The target is a MarR family transcriptional regulator.

Target sequence: MGRTPFQFEGDYAAVSQDEYKRRARDSRFDYAHRIEYAAMGWANQIGHAEFPPGELNKILADKDGRVPSHNAVNNHIRKAKGWGFIEMESNRRCLVLPMYHFQKGIGDRTCDEHGVRPYKRFRP

Starting binder sequence: QDFEFPENGSVILILTDEELEIFLKMQEKYKKEYGMSSKEAFAASYDYLLSEGFKNMIVLYFPKH

Predicted complex (target, then binder):
């Protein structure tokens, strides 16, 4: 396995992705923030968080376990886009982190919703 | 298409709990046993996880303002 040396001038942190999954399910947060947390919690190394049909709705259940409608989730996504939490091409099937979160990692994850392939280390 | 990591930015790693547990242990080891600075240990811990097969870690890169 190849190694990619980190070289950066700015600040740094490591954060728990599982914590973002927990926060996305936490009905105490506004839905626009829960959308952001879901994007962070399920993102792959290219910044795309794909969900099976209806799964994002289930993640966003309210305090009583009621699942928001497709239209409600679409409105939450639109609000999160307006705040700059997620990219404009985001939808219920794939939330996309802002472009400065785009990374060219060495992993093998993709995004079928947006037709994105992983960075190839070597292509014969 | 291709987007290279800009070296002049800040980094946030988003790690699963398993990755984070290993990362924090290695970061402490690199600081205490190898005398690395906190930044050096951070980078070395990422490289260690890569060498152990954790190839799908999420790296958020924030360009310098």
């Amino acid at each position: 396995m190849g190694r990619t040396p980190f070289q950066f001038e700015g600040d740094y942190a490591a954060v728990s992705q599982d914590e973002y999954k927990r926060r996305a399910r936490d009905s105490r947060f506004d839905y626009a923030h829960r959308i952001e947390y879901a994007a962070m919690g399920w993102a792959n190394q290219i910044g795309h968080a794909e969900f099976p049909p209806g799964e994002l709705n289930k993640i966003l259940a309210d305090k009583d376990g009621r699942v928001p409608s497709h239209n409600a989730v679409n409105n939450h996504i639109r609000k999160a886009k307006g705040w700059g939490f997620i990219e404009m091409e985001s939808n219920r099937r794939c939330l996309v982190l802002p472009m400065y979160h785009f990374q060219k990692g060495i992993g093998d994850r993709t995004c079928d919703e947006h037709g994105v392939r992983p960075y190839k280390r070597f292509r014969p | 298409q291709d987007f290279e990591f800009p070296e002049n930015g800040s980094v946030i790693l988003i790690l699963t709990d398993e990755e984070l547990e290993i990362f924090l242990k290695m970061q402490e080891k690199y600081k205490k046993e190898y005398g690395m600075s906190s930044k050096e240990a951070f980078a070395a811990s990422y490289d260690y996880l890569l060498s152990e097969g954790f190839k799908n870690m999420i790296v958020l890169y924030f360009p310098k303002h």

All the structures and binding effects described here come from computation, and none has been measured.

The first round makes the replacement L15Q in a binder loop. The starting design has no reliable docked position, so no contacts can be assigned to its Leu15. The variant is predicted to bind far more tightly and becomes the current lead. Gln15 only brushes the target's Gln17 and Asp18, too little to explain the gain, although a polar side chain may suit those polar neighbors better than leucine does.

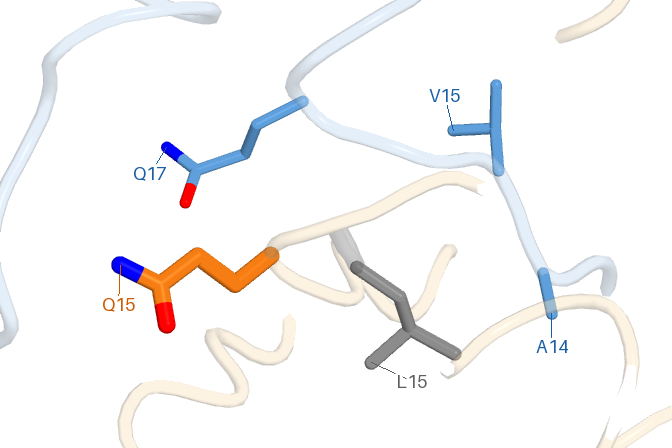
L15Q is shown near target Ala14, Val15 and Gln17, with the old side chain gray, the new one orange and target residues blue. Here and below, any dashes link polar atoms that lie close in one sampled model; the description keeps to bonds found in a majority of the models.

Round two tries M57T, at a loop methionine that grazes the target's Gln45. Predicted binding is essentially unchanged, and the lead stays. Thr57 lightly touches target Gln45 and Gly105, while binder Ile12 loses its packing against target Phe6. The long methionine side chain appears to contribute little.

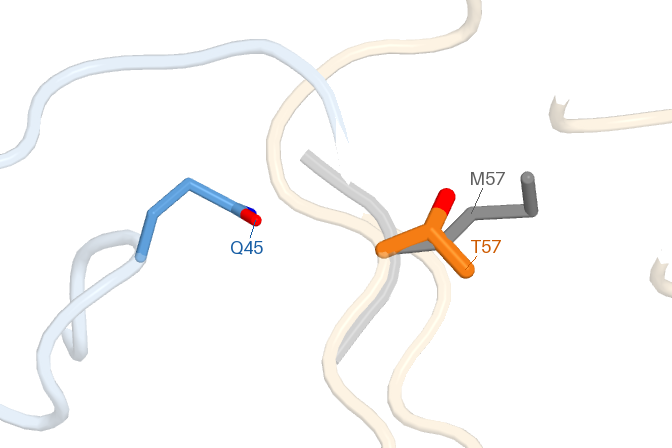
M57T is shown beside target Gln45.

Next, Q15M replaces the glutamine that brushes target Gln17 and Asp18. This version underperforms in silico and is set aside. The binder shifts, and Met15 forms backbone hydrogen bonds with target Val15 and Gln17. Binder Phe5 gains packing on target Phe6 and Gln7, but binder Glu7 approaches the like-charged target Glu9. Binder Ser10 also loses its backbone bonds to target Asp11 and Ala13, and Ile12 leaves target Phe6. Since both leucine and methionine trail glutamine, polarity at position 15 may help settle how the binder sits.

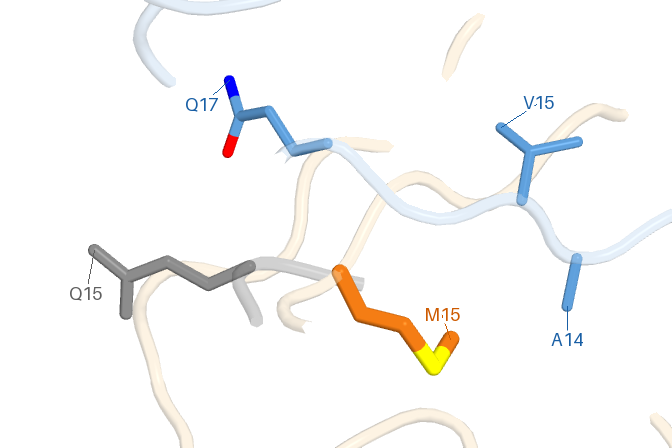
Q15M is shown with target Ala14, Val15 and Gln17.

In round four, V59A shortens a valine in the binder's second strand that rests against target Phe6. The result is predicted to bind far more weakly and is dropped. No dependable complex emerges. Alanine's lone methyl group probably cannot fill the space that branched valine occupies beside the aromatic ring.

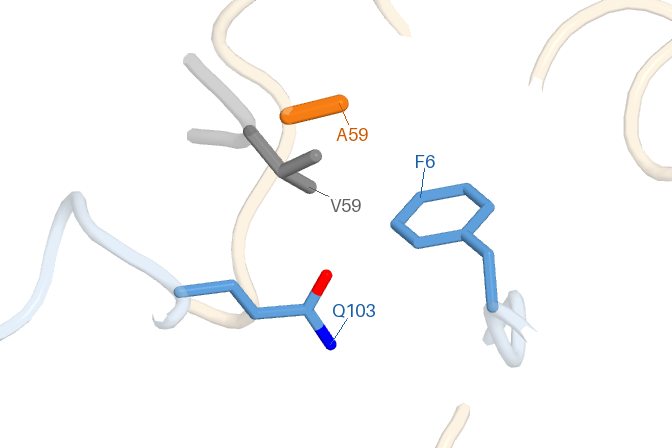
V59A is overlaid on the earlier design's pose, with target Phe6 and Gln103.

Round five combines L13S/F42L. Leu13, in the binder's first strand, lies against target Gln17, Tyr20 and Met40, while Phe42, in its second helix, covers target Phe8, Tyr12, Ala13 and Ala14. The pair underperforms badly in silico and is discarded, with its placement on the target uncertain. Serine removes hydrophobic bulk and leucine gives up a broad aromatic face, so either or both could be responsible.

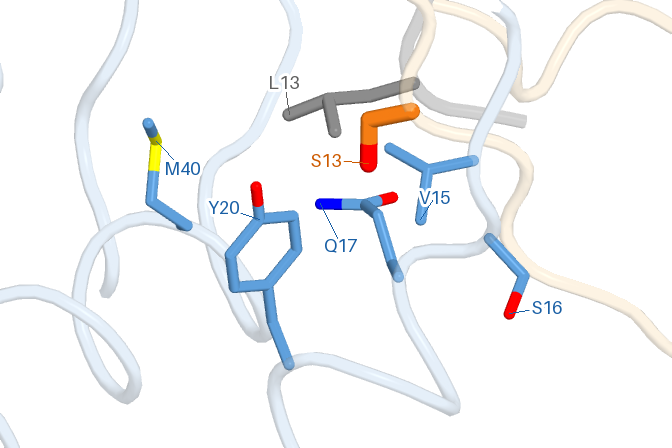
L13S is overlaid on the earlier design's pose, with target Val15, Ser16, Gln17, Tyr20 and Met40.

F23I then alters a first-helix phenylalanine that contacts target Ala14. The variant ties with the current lead in silico and is not adopted. Ile23 makes no lasting contact with the target. Binder Tyr61 gains packing on target His101, while binder Lys39, Phe42 and Ile58 lose contacts with target Tyr12, Ala13 and Ala43, respectively. The ring at position 23 seems dispensable.

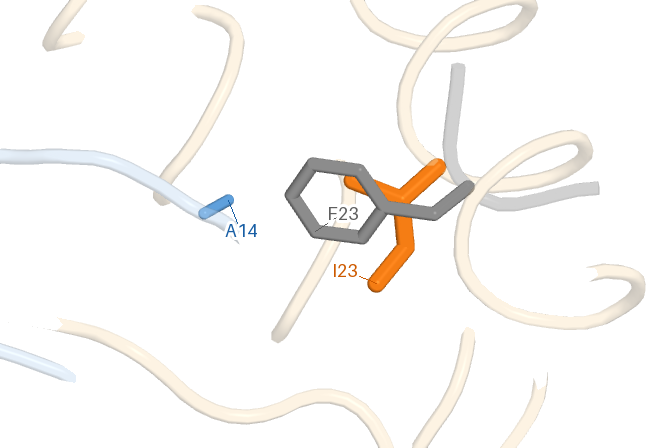
F23I is shown next to target Ala14.

Round seven tests E4S, at a loop glutamate with no persistent target contact. Predicted binding holds about level, so Glu4 stays. Serine likewise finds no partner, and binder Lys39 loses a backbone hydrogen bond to target Tyr12. A side chain that does not engage the target plausibly has little riding on its charge.

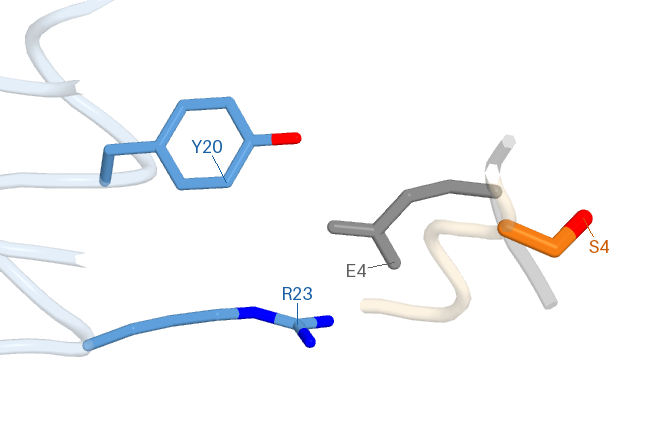
E4S is shown with target Tyr20 and Arg23.

In round eight, E18V removes a negative charge from the binder's first helix, close to the target's equally negative Asp18. The variant performs much like the lead in silico and is not kept. Val18 has no stable contact, and binder Tyr46 comes away from target Phe6. Either the repulsion is mild, as it can be where water screens charges, or the lost packing offsets its removal.

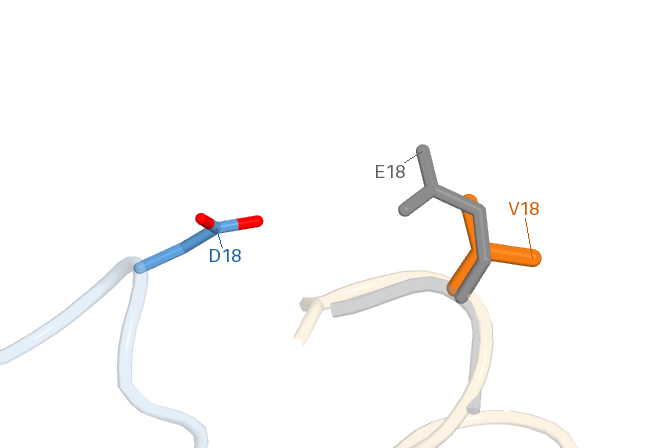
E18V is shown near target Asp18.

Round nine brings I14T/Y61L, with a replacement in each binder strand. Ile14 forms backbone hydrogen bonds with target Val15 and Gln17, and Tyr61 skims target Glu9, Tyr100 and His101. This design is predicted to bind more tightly and takes over as the current lead, carrying both replacements forward. Thr14 keeps the backbone bonds, as befits another beta-branched residue that favors strands. Leu61 bonds backbone to backbone with target His101 and packs against Gln103. A smaller side chain may let that strand approach more closely, but the two contributions cannot be separated.

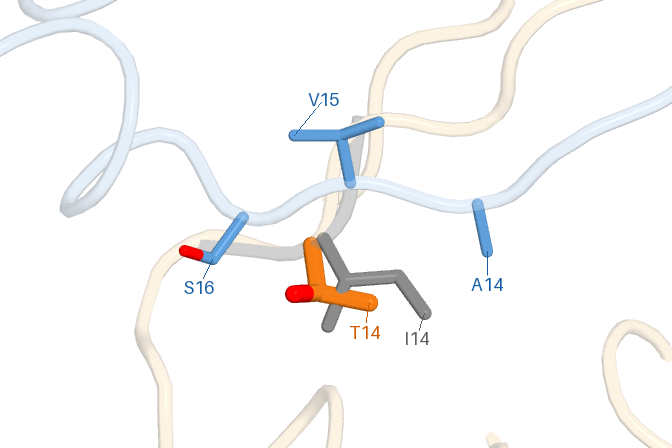
I14T is shown alongside target Ala14, Val15 and Ser16.

L20I/K55T follows. Leu20, in the binder's first helix, sits on target Ala14, Val15 and Ser16. The loop residue Lys55 leans against target Ile106 and shares a backbone hydrogen bond with Gly107. The variant is predicted to bind much more weakly, and the lead stands. Its docking is no longer well defined. Isoleucine may fit the helical site less well than leucine, and threonine lacks lysine's long aliphatic stem, but neither is tested alone.

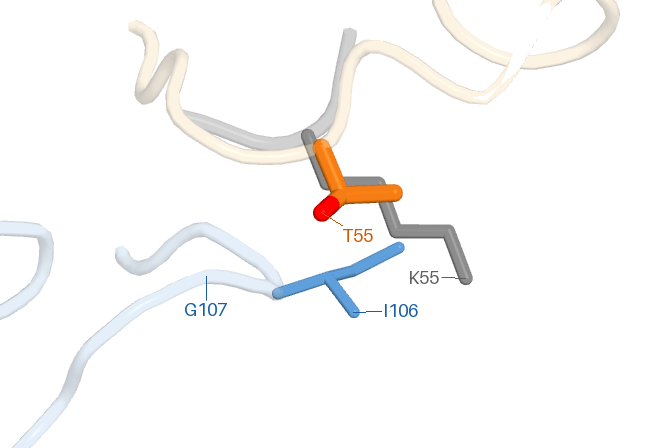
K55T is overlaid on the earlier design's pose, with target Ile106 and Gly107.

Round eleven makes D17N/Q27M in the binder's first helix. Asp17 forms a salt bridge with target Arg22, hydrogen bonds to Ser16, and both packs against and makes a backbone hydrogen bond to the like-charged Asp18. Gln27 only just reaches target Tyr12. In silico the pair underperforms by a wide margin and is rejected. No trustworthy pose remains. Neutral asparagine cannot form the salt bridge, which makes it the likelier cause, though Met27 may share the blame.

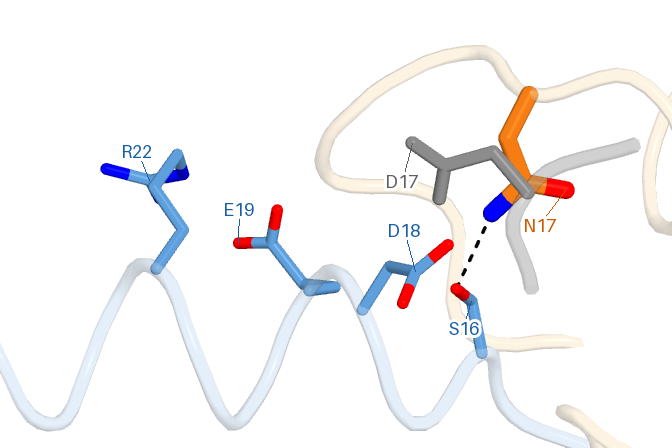
D17N is shown with target Ser16, Asp18, Glu19 and Arg22.

In round twelve, L60A trims a second-strand leucine nestled against target Met40 and Phe102. Predicted binding is far weaker, so Leu60 is retained. The variant finds no convincing position on the target. As at neighboring position 59, alanine probably leaves a gap where hydrophobic surfaces had met.

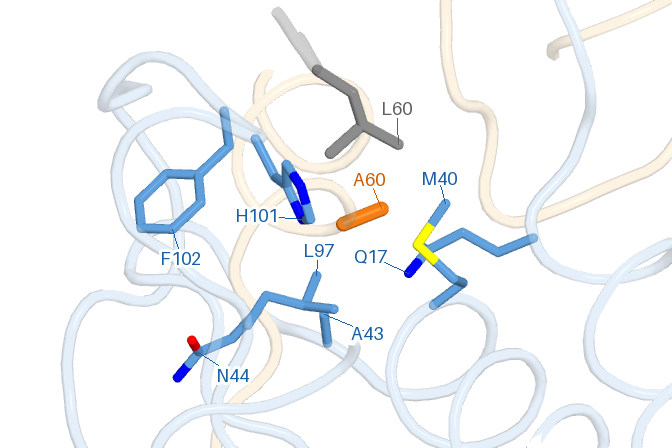
L60A is overlaid on the earlier design's pose, with target residues including Met40, Ala43, Asn44 and Phe102.

Round thirteen introduces N56D, at a loop asparagine with a backbone hydrogen bond to target Gln45. It underperforms severely in silico and is left behind, without a credible docked arrangement. Aspartate has nearly the same shape, so the backbone contact alone does not explain the loss. The new charge may be unwelcome near target Asp108, or the loop may need the amide as a hydrogen bond donor.

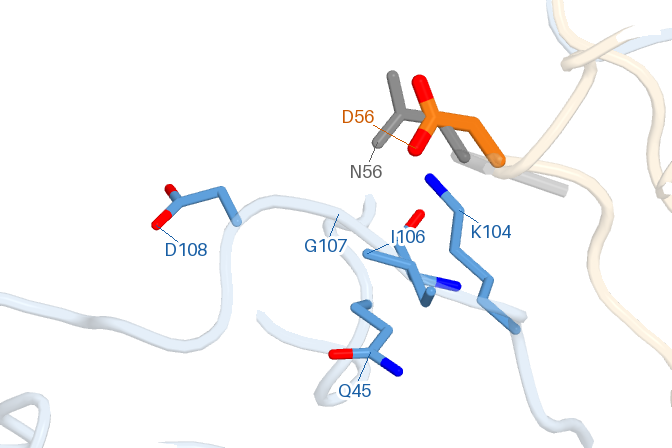
N56D is shown with target Gln45, Lys104, Ile106, Gly107 and Asp108.

Next comes L20A/I58Q. Binder Leu20 still rests on target Ala14, Val15 and Ser16, and Ile58, in the second strand, meets target Ala43 and Asn44. The combination is predicted to bind far more weakly and is not pursued. Its pose is unresolved. One replacement shrinks a hydrophobic side chain and the other makes one polar, so lost packing is a reasonable inference. Both variants lacking Leu20 fare poorly, but each carries another change.

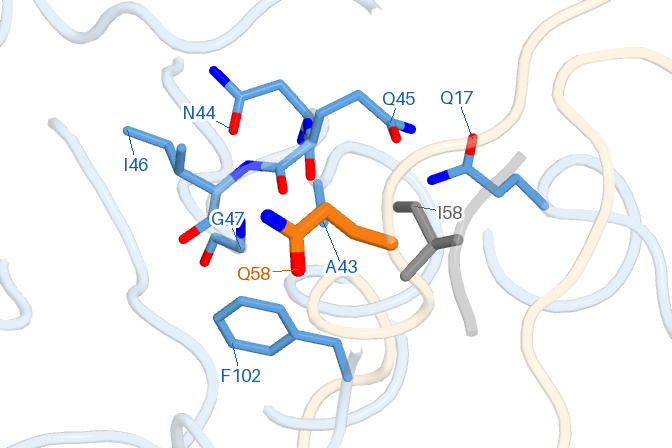
I58Q is overlaid on the earlier design's pose, with target residues including Ala43, Asn44, Gln45 and Phe102.

Round fifteen tries S10T/L61V. Ser10, in the binder's first strand, touches target Phe8 and forms backbone hydrogen bonds with Asp11 and Ala13. Leu61 has its backbone bond to target His101 and its packing on Gln103. The variant outperforms the current lead in silico and succeeds it, with both replacements kept. Thr10 preserves serine's contacts, while Val61 trades leucine's for packing on His101. Binder Asp47 now packs against target Phe6 and hydrogen bonds to its backbone. Both new residues are beta-branched and may steady their strands, though neither can be credited individually.

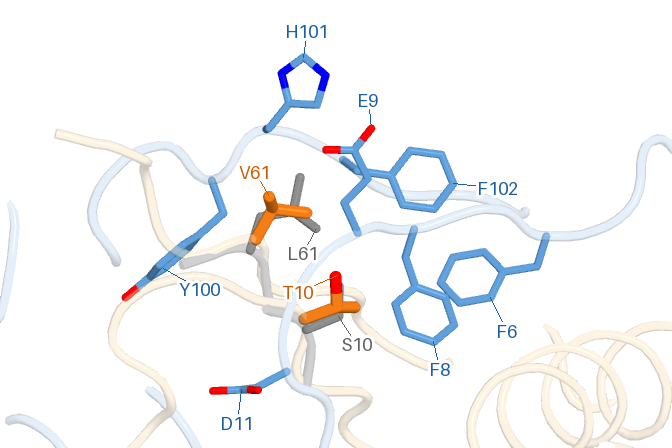
S10T/L61V is shown with target residues including Phe8, Asp11, Tyr100 and His101.

In round sixteen, A43V/M57S changes a second-helix alanine lying against target Phe6 and Phe8, along with the loop methionine, which in this lead has a backbone hydrogen bond to target Gln45. The design is predicted to bind much more weakly and is passed over. Val43 still touches both rings, but Ser57 only grazes Gln45, and binder Asp47 loses its hold on Phe6. Because threonine was tolerated at position 57 in an earlier lead, crowding by valine is the stronger suspect, although this remains unproven.

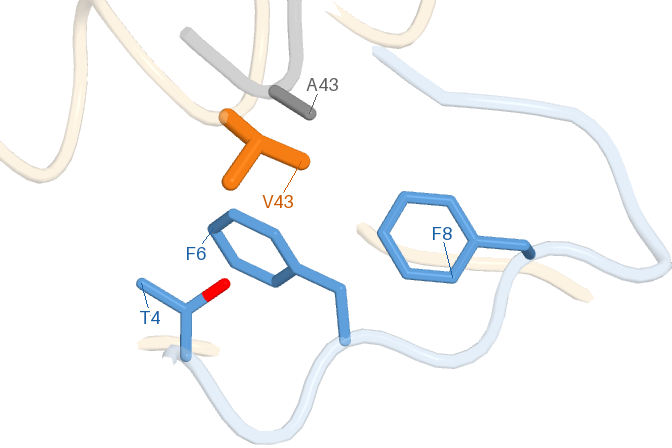
A43V is shown with target Thr4, Phe6 and Phe8.

The best design overall is the lead from round fifteen, which differs from the start by S10T/I14T/L15Q/Y61V. It is predicted to bind far more tightly than the starting design, with a confidently modelled interface.

Final binder sequence: QDFEFPENGTVILTQTDEELEIFLKMQEKYKKEYGMSSKEAFAASYDYLLSEGFKNMIVLVFPKH

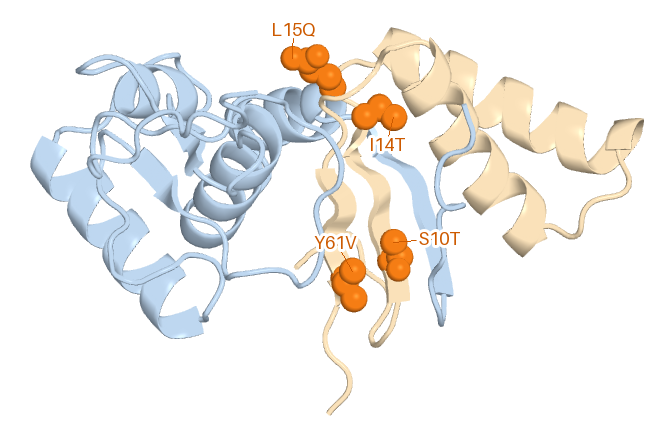
The whole final complex is shown with the target pale blue, the binder pale orange and the side chains that differ from the start as orange spheres.

For this target, the predictions favor a binder that pairs backbone to backbone with the stretch from Asp11 to Gln17, using binder Asn8, Thr10, Ile12 and Thr14, followed by a polar glutamine at position 15. They also favor hydrophobic bulk in the second strand, with Val59 against target Phe6 and Phe102, Leu60 against Met40 and Tyr100, and a compact valine at 61 beside His101. Binder Asn56, near target Gln45, is best left neutral.

Paired replacements give less certain support for keeping hydrophobic Leu13, Leu20 and Ile58, aromatic Phe42 and small Ala43 against the target's aromatic residues, long Lys55 against target Ile106, and acidic Asp17 facing target Arg22. Binder positions 4, 18, 23 and 57 each tolerate the single replacement tried. The changes to avoid, by these predictions, are alanine at 59 or 60, leucine or methionine at 15, aspartate at 56 and, more tentatively, extra bulk at 43.